Substitutions in a minibinder against a MarR family regulator

A phenylalanine on a strand, with several arginines nearby, marked the site of interest on the target, a MarR family transcriptional regulator from Sphingomonadales. All structures and changes in binding described here were computed predictions, and none was checked by experiment.

Target sequence: MPARAPVFPDRKTGLGERHAPEGWTRDHRNSDDMTALGPLDELVGYHLRRASSAMKSDFTQTFAETAMRQVLFGVLSVVSAAPGTSQGKVGEALGIQRANMVALVNDLVDLGLVARKTARRDRRAFSLSLTPAGETKLREMLEQIRTHEDRMLQDLTTEERETLIALLRKVHAPTST

Starting minibinder, 68 residues: MKILTDSEKADAFHIADIIMFPEGGLTNEQVEERMEDAVYDLADKAGISPEEVEHHVGDAIKEIEAAQ

Folding the sequences together gives this model.
């Protein structure tokens, strides 16, 4: 008669596989790690890491043929929201070091997506704004990101998505009372 | 893009140093002001736009990073 899947309680199987060889069983025990998590299943931080990894993996696959990066989207978004902002203020808003901002903004200017303006009379910082091409690029990136999110979040209702955002904001900005 | 003289290139590396290794005790606004002043000074000295200076500074930063 057919043999059943063996059980491996031994700690010595420290392969990269979760402690669960059950990913290969035919009796539908399960093929993912979530049902074998034990105490991990109760940890919000664990589930946040897994969700973030899943979304990042899909994002990377979706944009494999482009030079798009989340940082590039972040810069265009901040400049769009505050036309005339400075490179330093964009870096502060995004948590990006000054040296890295120099290269990022130079790249965006070279791509024709951002314009630098100087106000010689006031000697203020370079003012950044989106070009028409930059506005178009931001809209295209937003549409691609929305499509990616709709795919990844297809099992959530609109209300559930809104609730998730609100909860995540509490987690990463907990002092806004 | 203009080929900088040795003196002008040294100025671009000085701006890169301000950005990468700011003096202790300066606020972010003070560092930004020093950087901007030096960018305008190099632009005037070299007869190029501040925008072109920023590209020379970006190149200087890359060279400093590659040497480390």
């Amino acid at each position: 008669m057919p043999a059943r899947a063996p059980v491996f309680p031994d700690r010595k199987t420290g392969l990269g596989e979760r402690h669960a060889p059950e990913g290969w069983t035919r009796d539908h025990r399960n093929s993912d790690d979530m049902t074998a998590l034990g105490p991990l299943d109760e940890l919000v931080g664990y589930h946040l890491r897994r969700a973030s990894s899943a979304m990042k993996s899909d994002f990377t696959q979706t944009f494999a043929e482009t030079a798009m990066r989340q940082v590039l989207f972040g810069v265009l978004s901040v400049v769009s929201a505050a036309p005339g902002t400075s490179q330093g203020k964009v870096g502060e808003a995004l948590g990006i070091q000054r040296a890295n901002m120099v290269a990022l903004v130079n790249d965006l200017v070279d791509l024709g997506l951002v314009a630098r303006k100087t106000a010689r009379r006031d000697r203020r910082a370079f003012s950044l704004s989106l070009t028409p091409a930059g506005e178009t690029k931001l809209r295209e990136m937003l549409e691609q990101i929305r499509t990616h999110e709709d795919r990844m979040l297809q099992d959530l209702t609109t209300e559930e998505r809104e609730t998730l955002i609100a909860l995540l904001r509490k987690v990463h900005a907990p002092t806004s009372t | 893009m203009k080929i900088l003289t040795d003196s002008e290139k040294a100025d671009a590396f000085h701006i890169a140093d301000i950005i990468m290794f700011p003096e202790g005790g300066l606020t972010n606004e003070q560092v930004e002001e020093r950087m901007e002043d030096a960018v305008y000074d190099l632009a005037d000295k070299a007869g190029i736009s501040p925008e072109e200076v920023e590209h020379h500074v970006g190149d200087a930063i890359k060279e400093i990073e590659a040497a480390q």

In the starting model, binder Val39, Pro50 and Glu54 surrounded that phenylalanine, Phe126. Binder Ile19, Asn28 and Val31 gathered at target Arg98, while the binder's third helix lay along target Val102, Asn106, Asp110 and Arg116. Each trial modified the incumbent, the best design so far, and was judged against it.

Trial 1, Val31Glu + His55Gln, ranked worse than the start. Val31, in the binder's second helix, had rested against target Arg98, and His55, in the third, had touched target Asn106 and hydrogen-bonded to Asp110. The variant could not be placed reliably, so its contacts were unknown, and neither substitution could be blamed alone.

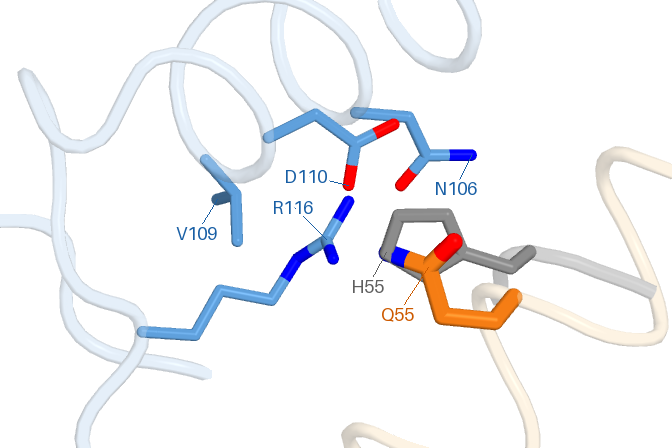
His55Gln near target Asn106 and Asp110, with the old side chain gray, the new one orange and target residues blue. Only one of the repeated predictions is pictured each time, with dashes for its possible hydrogen bonds; the discussion ignores those that don't recur across predictions.

In trial 2, Ile19Thr + Glu32Pro was predicted to be deleterious. Ile19, in the binder's first helix, had lain against target Arg98 and Ala99, while Glu32, in the second, had grazed target Ser86, Gly88 and Ala125. No trustworthy complex emerged. Proline may have distorted the helix, but its effect was not isolated.

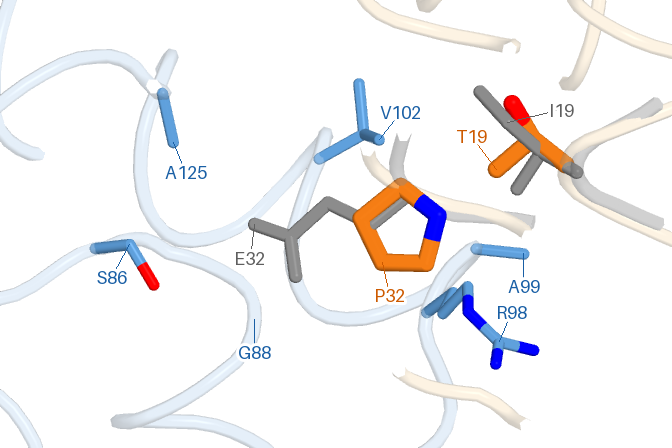
Ile19Thr + Glu32Pro laid onto the earlier design's pose, near target Ser86, Gly88, Arg98 and Ala99.

Glu51Asn, trial 3, was predicted to be beneficial and became the incumbent. This third-helix position traded a salt bridge with target Arg116 for a hydrogen bond, while still leaning on the arginine. Elsewhere, binder Glu32 gained a hydrogen bond to the target's Gly88 backbone, binder Glu36 reached target Phe126, and binder Tyr40 lost its bond to the target's Arg124 backbone. The shorter side chain may have let the whole binder settle more favorably.

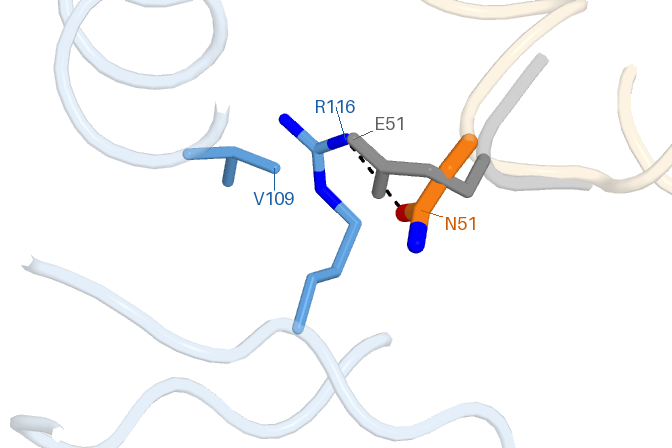
Glu51Asn with target Val109 and Arg116.

Trial 4 introduced Tyr40Lys + Asp44Gln, which ranked worse. In the binder's second helix, Tyr40 had covered target Thr118, Arg120 and Phe126 and hydrogen-bonded to the Ala119 backbone. Lysine kept only the Phe126 contact, and glutamine gave up the aspartate's salt bridge with target Arg120. Both changes also added net positive charge, probably a poor match for this arginine-rich loop.

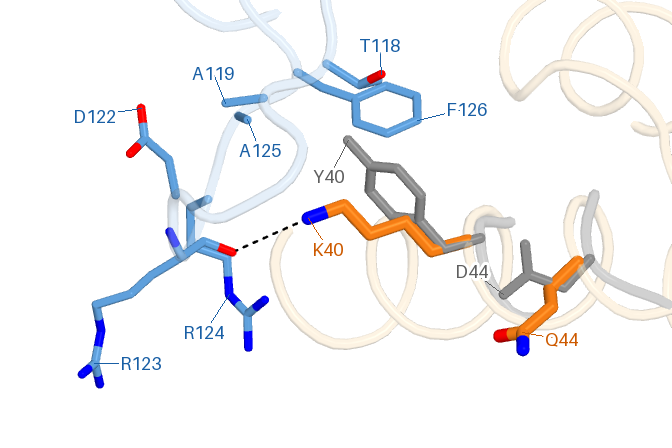
Tyr40Lys + Asp44Gln near target Thr118, Arg123, Arg124 and Phe126.

The prediction for trial 5, Asn51Met + Ile61Ser, was strongly damaging. Methionine could not reproduce the asparagine's hydrogen bond to target Arg116. Further along the binder's third helix, serine removed the nonpolar bulk that had met target Ala99 and Val102. Either loss could have mattered, and the bound arrangement was too uncertain to interpret.

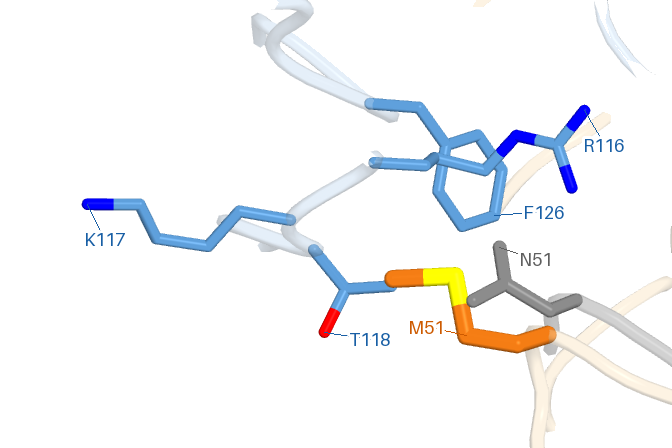
Asn51Met with target Arg116, Thr118 and Phe126.

Trial 6 tested Tyr40Lys alone, and it ranked worse. Lysine merely brushed target Thr118, Arg123 and Phe126, without the tyrosine's broad packing or backbone hydrogen bond. Because binder Asp44 was retained, replacing the ring with a flexible, positive chain was enough to weaken predicted binding.

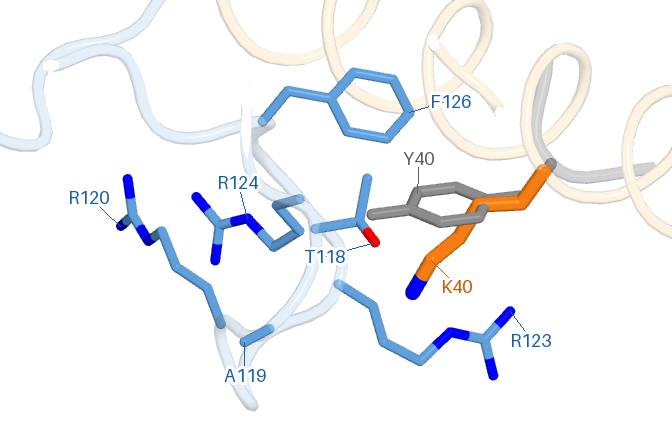
Tyr40Lys among target Thr118, Arg120, Arg123 and Phe126.

Asp37Glu + Val39Thr, in trial 7, was predicted to be neutral and was not kept. On the binder's second helix, the longer Glu37 turned a glancing contact with target Arg123 into a salt bridge. Threonine, similar in shape to valine, stayed against target Phe126. Exposed salt bridges often add little because water competes for the charges, though the two changes could also have offset each other.

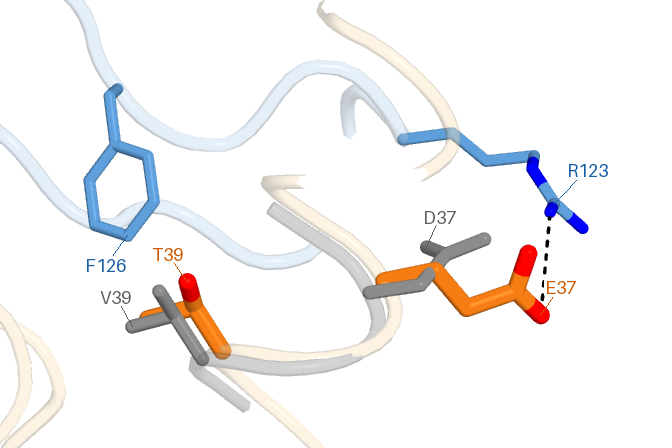
Asp37Glu + Val39Thr with target Arg123 and Phe126.

In trial 8, Ile19Gln was predicted to be tolerated, leaving the incumbent in place. Isoleucine had contacted target Arg98 and Ala99, whereas glutamine met Arg98 and Val102. Its methylene groups apparently offered a comparable surface.

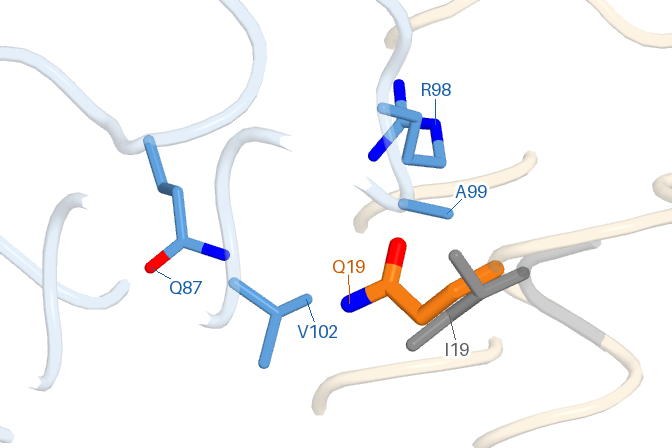
Ile19Gln beside target Arg98, Ala99 and Val102.

Glu32Ala ranked far worse in trial 9. The incumbent's glutamate had hydrogen-bonded to target Ser86 and the Gly88 backbone, and with alanine no dependable complex was obtained. This suggested that the position needed a side chain large enough to engage the target around Gly88.

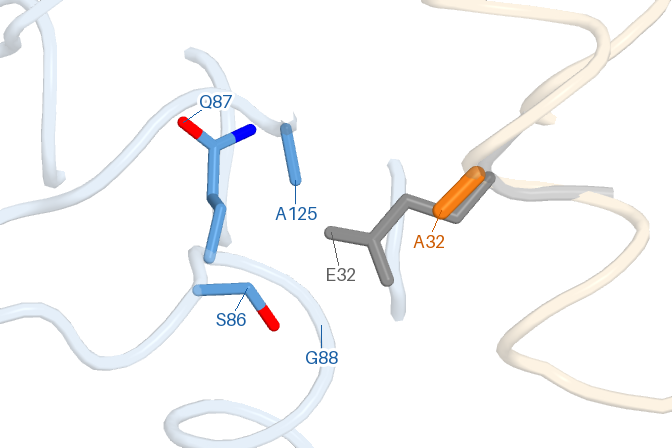
Glu32Ala near target Ser86, Gln87 and Gly88.

Trial 10, Val31His + Tyr40Asn, was predicted to be severely deleterious. A bulkier, polar group replaced the valine against target Arg98, and a small amide replaced the ring over target Thr118, Arg120 and Phe126. The binder's position was unresolved. The result fitted a preference for an aromatic residue at binder position 40, but the histidine may have contributed.

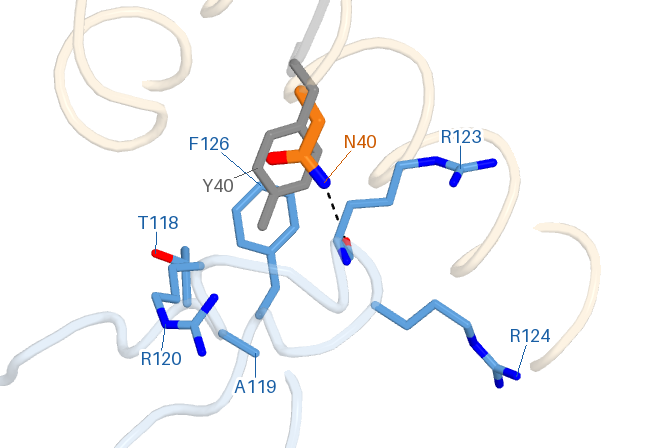
Tyr40Asn with target Thr118, Arg120 and Phe126.

Met35Arg, trial 11, ranked level with the incumbent and was set aside. The second-helix methionine had made no consistent contact, while arginine reached target Phe126. Binder Asn28 gained a hydrogen bond to the target's Gly88 backbone, but binder Glu32 lost its bonds there and to target Ser86. Gains and losses may have balanced.

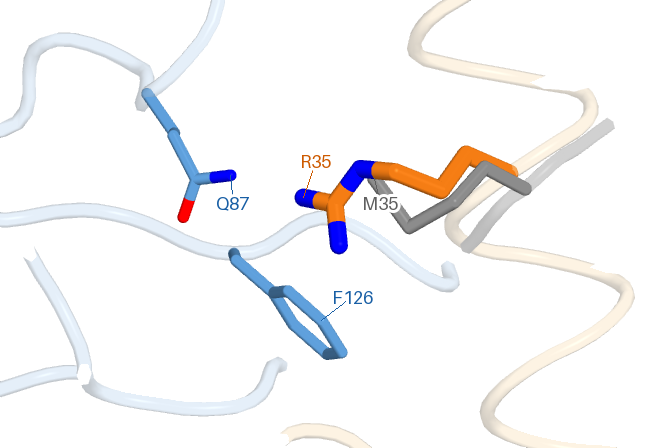
Met35Arg with target Gln87 and Phe126.

In trial 12, Glu54Met was predicted to be advantageous and was carried forward with Asn51. The third-helix glutamate had lain against target Arg116 and Phe126. Methionine contacted target Val102 and Arg116 and preserved the bond from the binder backbone to target Asn106, while binder Met35 now met Phe126. A flexible, nonpolar chain probably suited this partly hydrophobic surface better than a carboxylate, which is costly to shield from water.

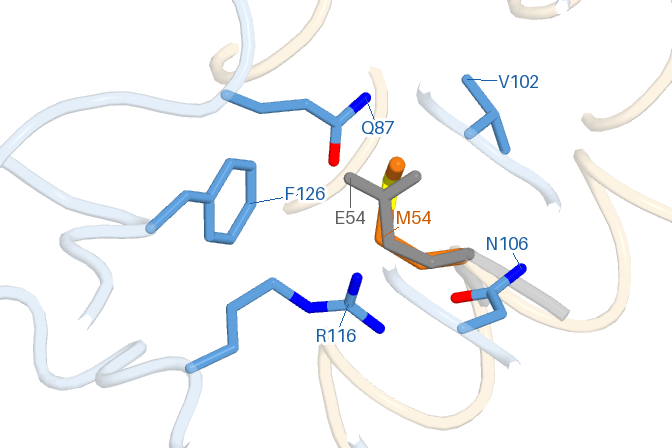
Glu54Met among target Val102, Asn106, Arg116 and Phe126.

Trial 13 paired Glu32His + His55Asn, with a neutral prediction and no change of incumbent. Binder His32 leaned on target Gly88 and Arg98 in place of the glutamate's hydrogen bonds, and binder Asn55 only skimmed target Asn106 and Asp110. Binder Ile19 also lost touch with target Val102, and binder Asp44 lost its salt bridge with target Arg120. The contacts did not fully explain this tolerance, though histidine may have supplied packing that alanine could not.

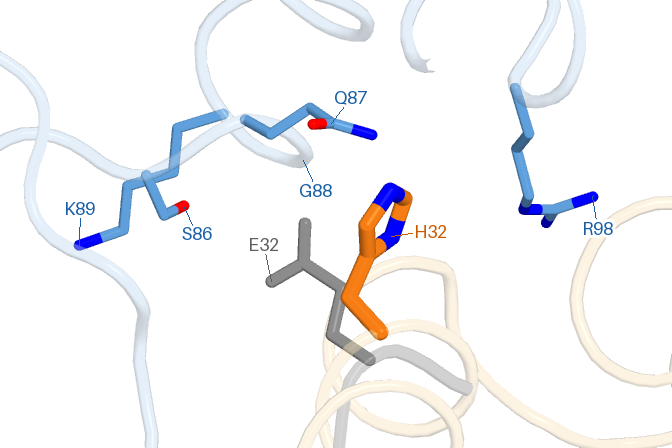
Glu32His near target Ser86, Gly88 and Arg98.

Glu36Val + Tyr40Phe ranked better in trial 14, and both substitutions entered the incumbent. On the binder's second helix, position 36 shifted from target Ala125 and Phe126 to Arg124 and Ala125. Phe40 gave up the tyrosine's hydrogen bond, by then to the target's Thr118 backbone, but nestled among target Thr118, Arg120, Arg124, Ala125 and Phe126. Target Arg124 also gained salt bridges with binder Asp41 and Asp44 and a hydrogen bond to the binder's Asp37 backbone. A closer fit to the loop seemingly outweighed the contacts lost between binder Glu32 and target Ser86, and binder Met35 and target Phe126. Neither substitution could be credited separately.

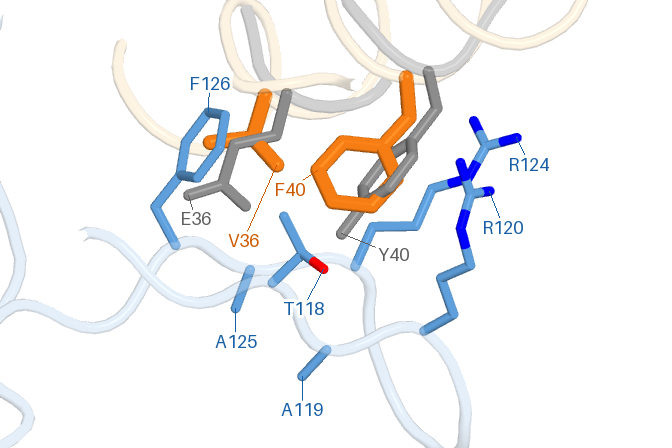
Glu36Val + Tyr40Phe with target Thr118, Arg120, Arg124, Ala125 and Phe126.

Trial 15, Phe13Leu + Gly58Ser, was predicted to be neutral and was not adopted. Binder position 13 had no lasting target contact with either side chain. In the third helix, glycine had lightly touched target Val102 and Asn106, and serine added only a faint contact with Ala103.

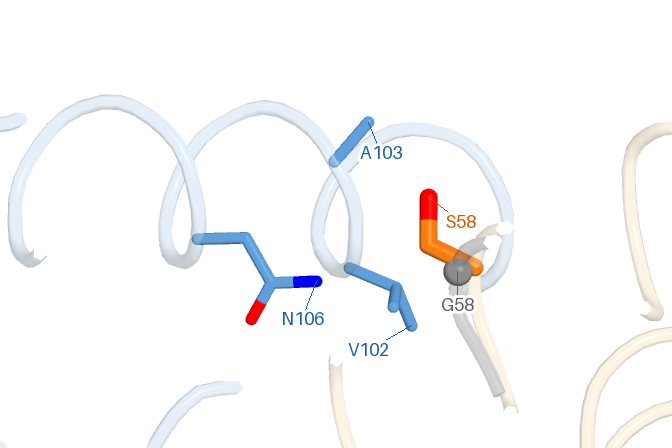
Gly58Ser beside target Val102, Ala103 and Asn106.

With Asn28Glu + Asn51Leu, trial 16 ranked worse. Asn28, in the binder's second helix, had hydrogen-bonded to target Glu92, Arg98 and the Gly88 backbone. Glutamate formed a salt bridge with Arg98 but brought its negative charge close to Glu92. Leucine still touched target Arg116, without the asparagine's bonds to its side chain and backbone. Contacts also shifted around target Arg123 and Arg124. Repulsion and lost hydrogen bonds were both plausible causes.

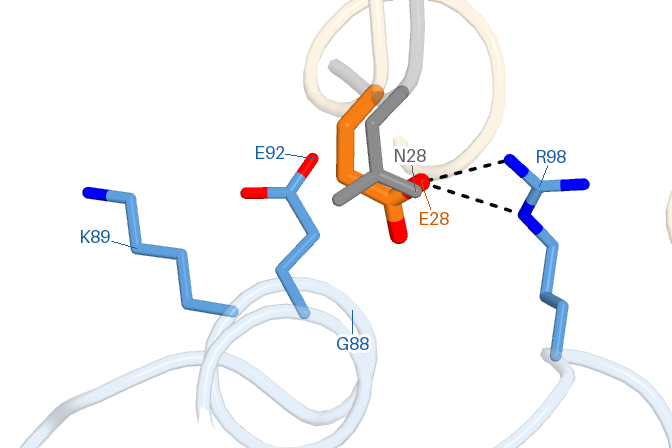
Asn28Glu among target Gly88, Glu92 and Arg98.

The best design was therefore that of trial 14, carrying Glu36Val + Tyr40Phe + Glu51Asn + Glu54Met. It ranked far better than the start, and its interface was modelled with confidence.

Final sequence: MKILTDSEKADAFHIADIIMFPEGGLTNEQVEERMVDAVFDLADKAGISPNEVMHHVGDAIKEIEAAQ

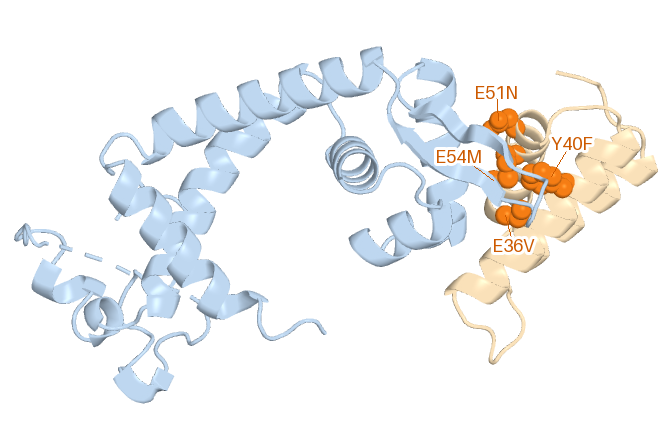
The final complex, with the target pale blue, the binder pale orange and side chains that differ from the start as orange spheres.

The predictions favored a nonpolar core around target Phe126, with an aromatic ring at binder position 40 and methionine at 54, supported by Val36, Val39 and Pro50. Binder Ile19, Val31 and Ile61 covered the patch formed by target Arg98, Ala99 and Val102, although glutamine also served at 19. Around these, the preferred binder had asparagine at 51 for target Arg116, a neutral amide at 28 between target Glu92 and Arg98, a side chain at 32 that reached target Gly88, and acidic residues facing the arginine-rich loop.

The clearest things to avoid in the binder were lysine at 40 and alanine at 32. Paired substitutions argued less firmly against asparagine at 40, proline at 32, an acid at 28, polar residues at 31 or 61, and nonpolar ones at 51. Extra contacts from positions 35, 37 and 58 came with no predicted gain.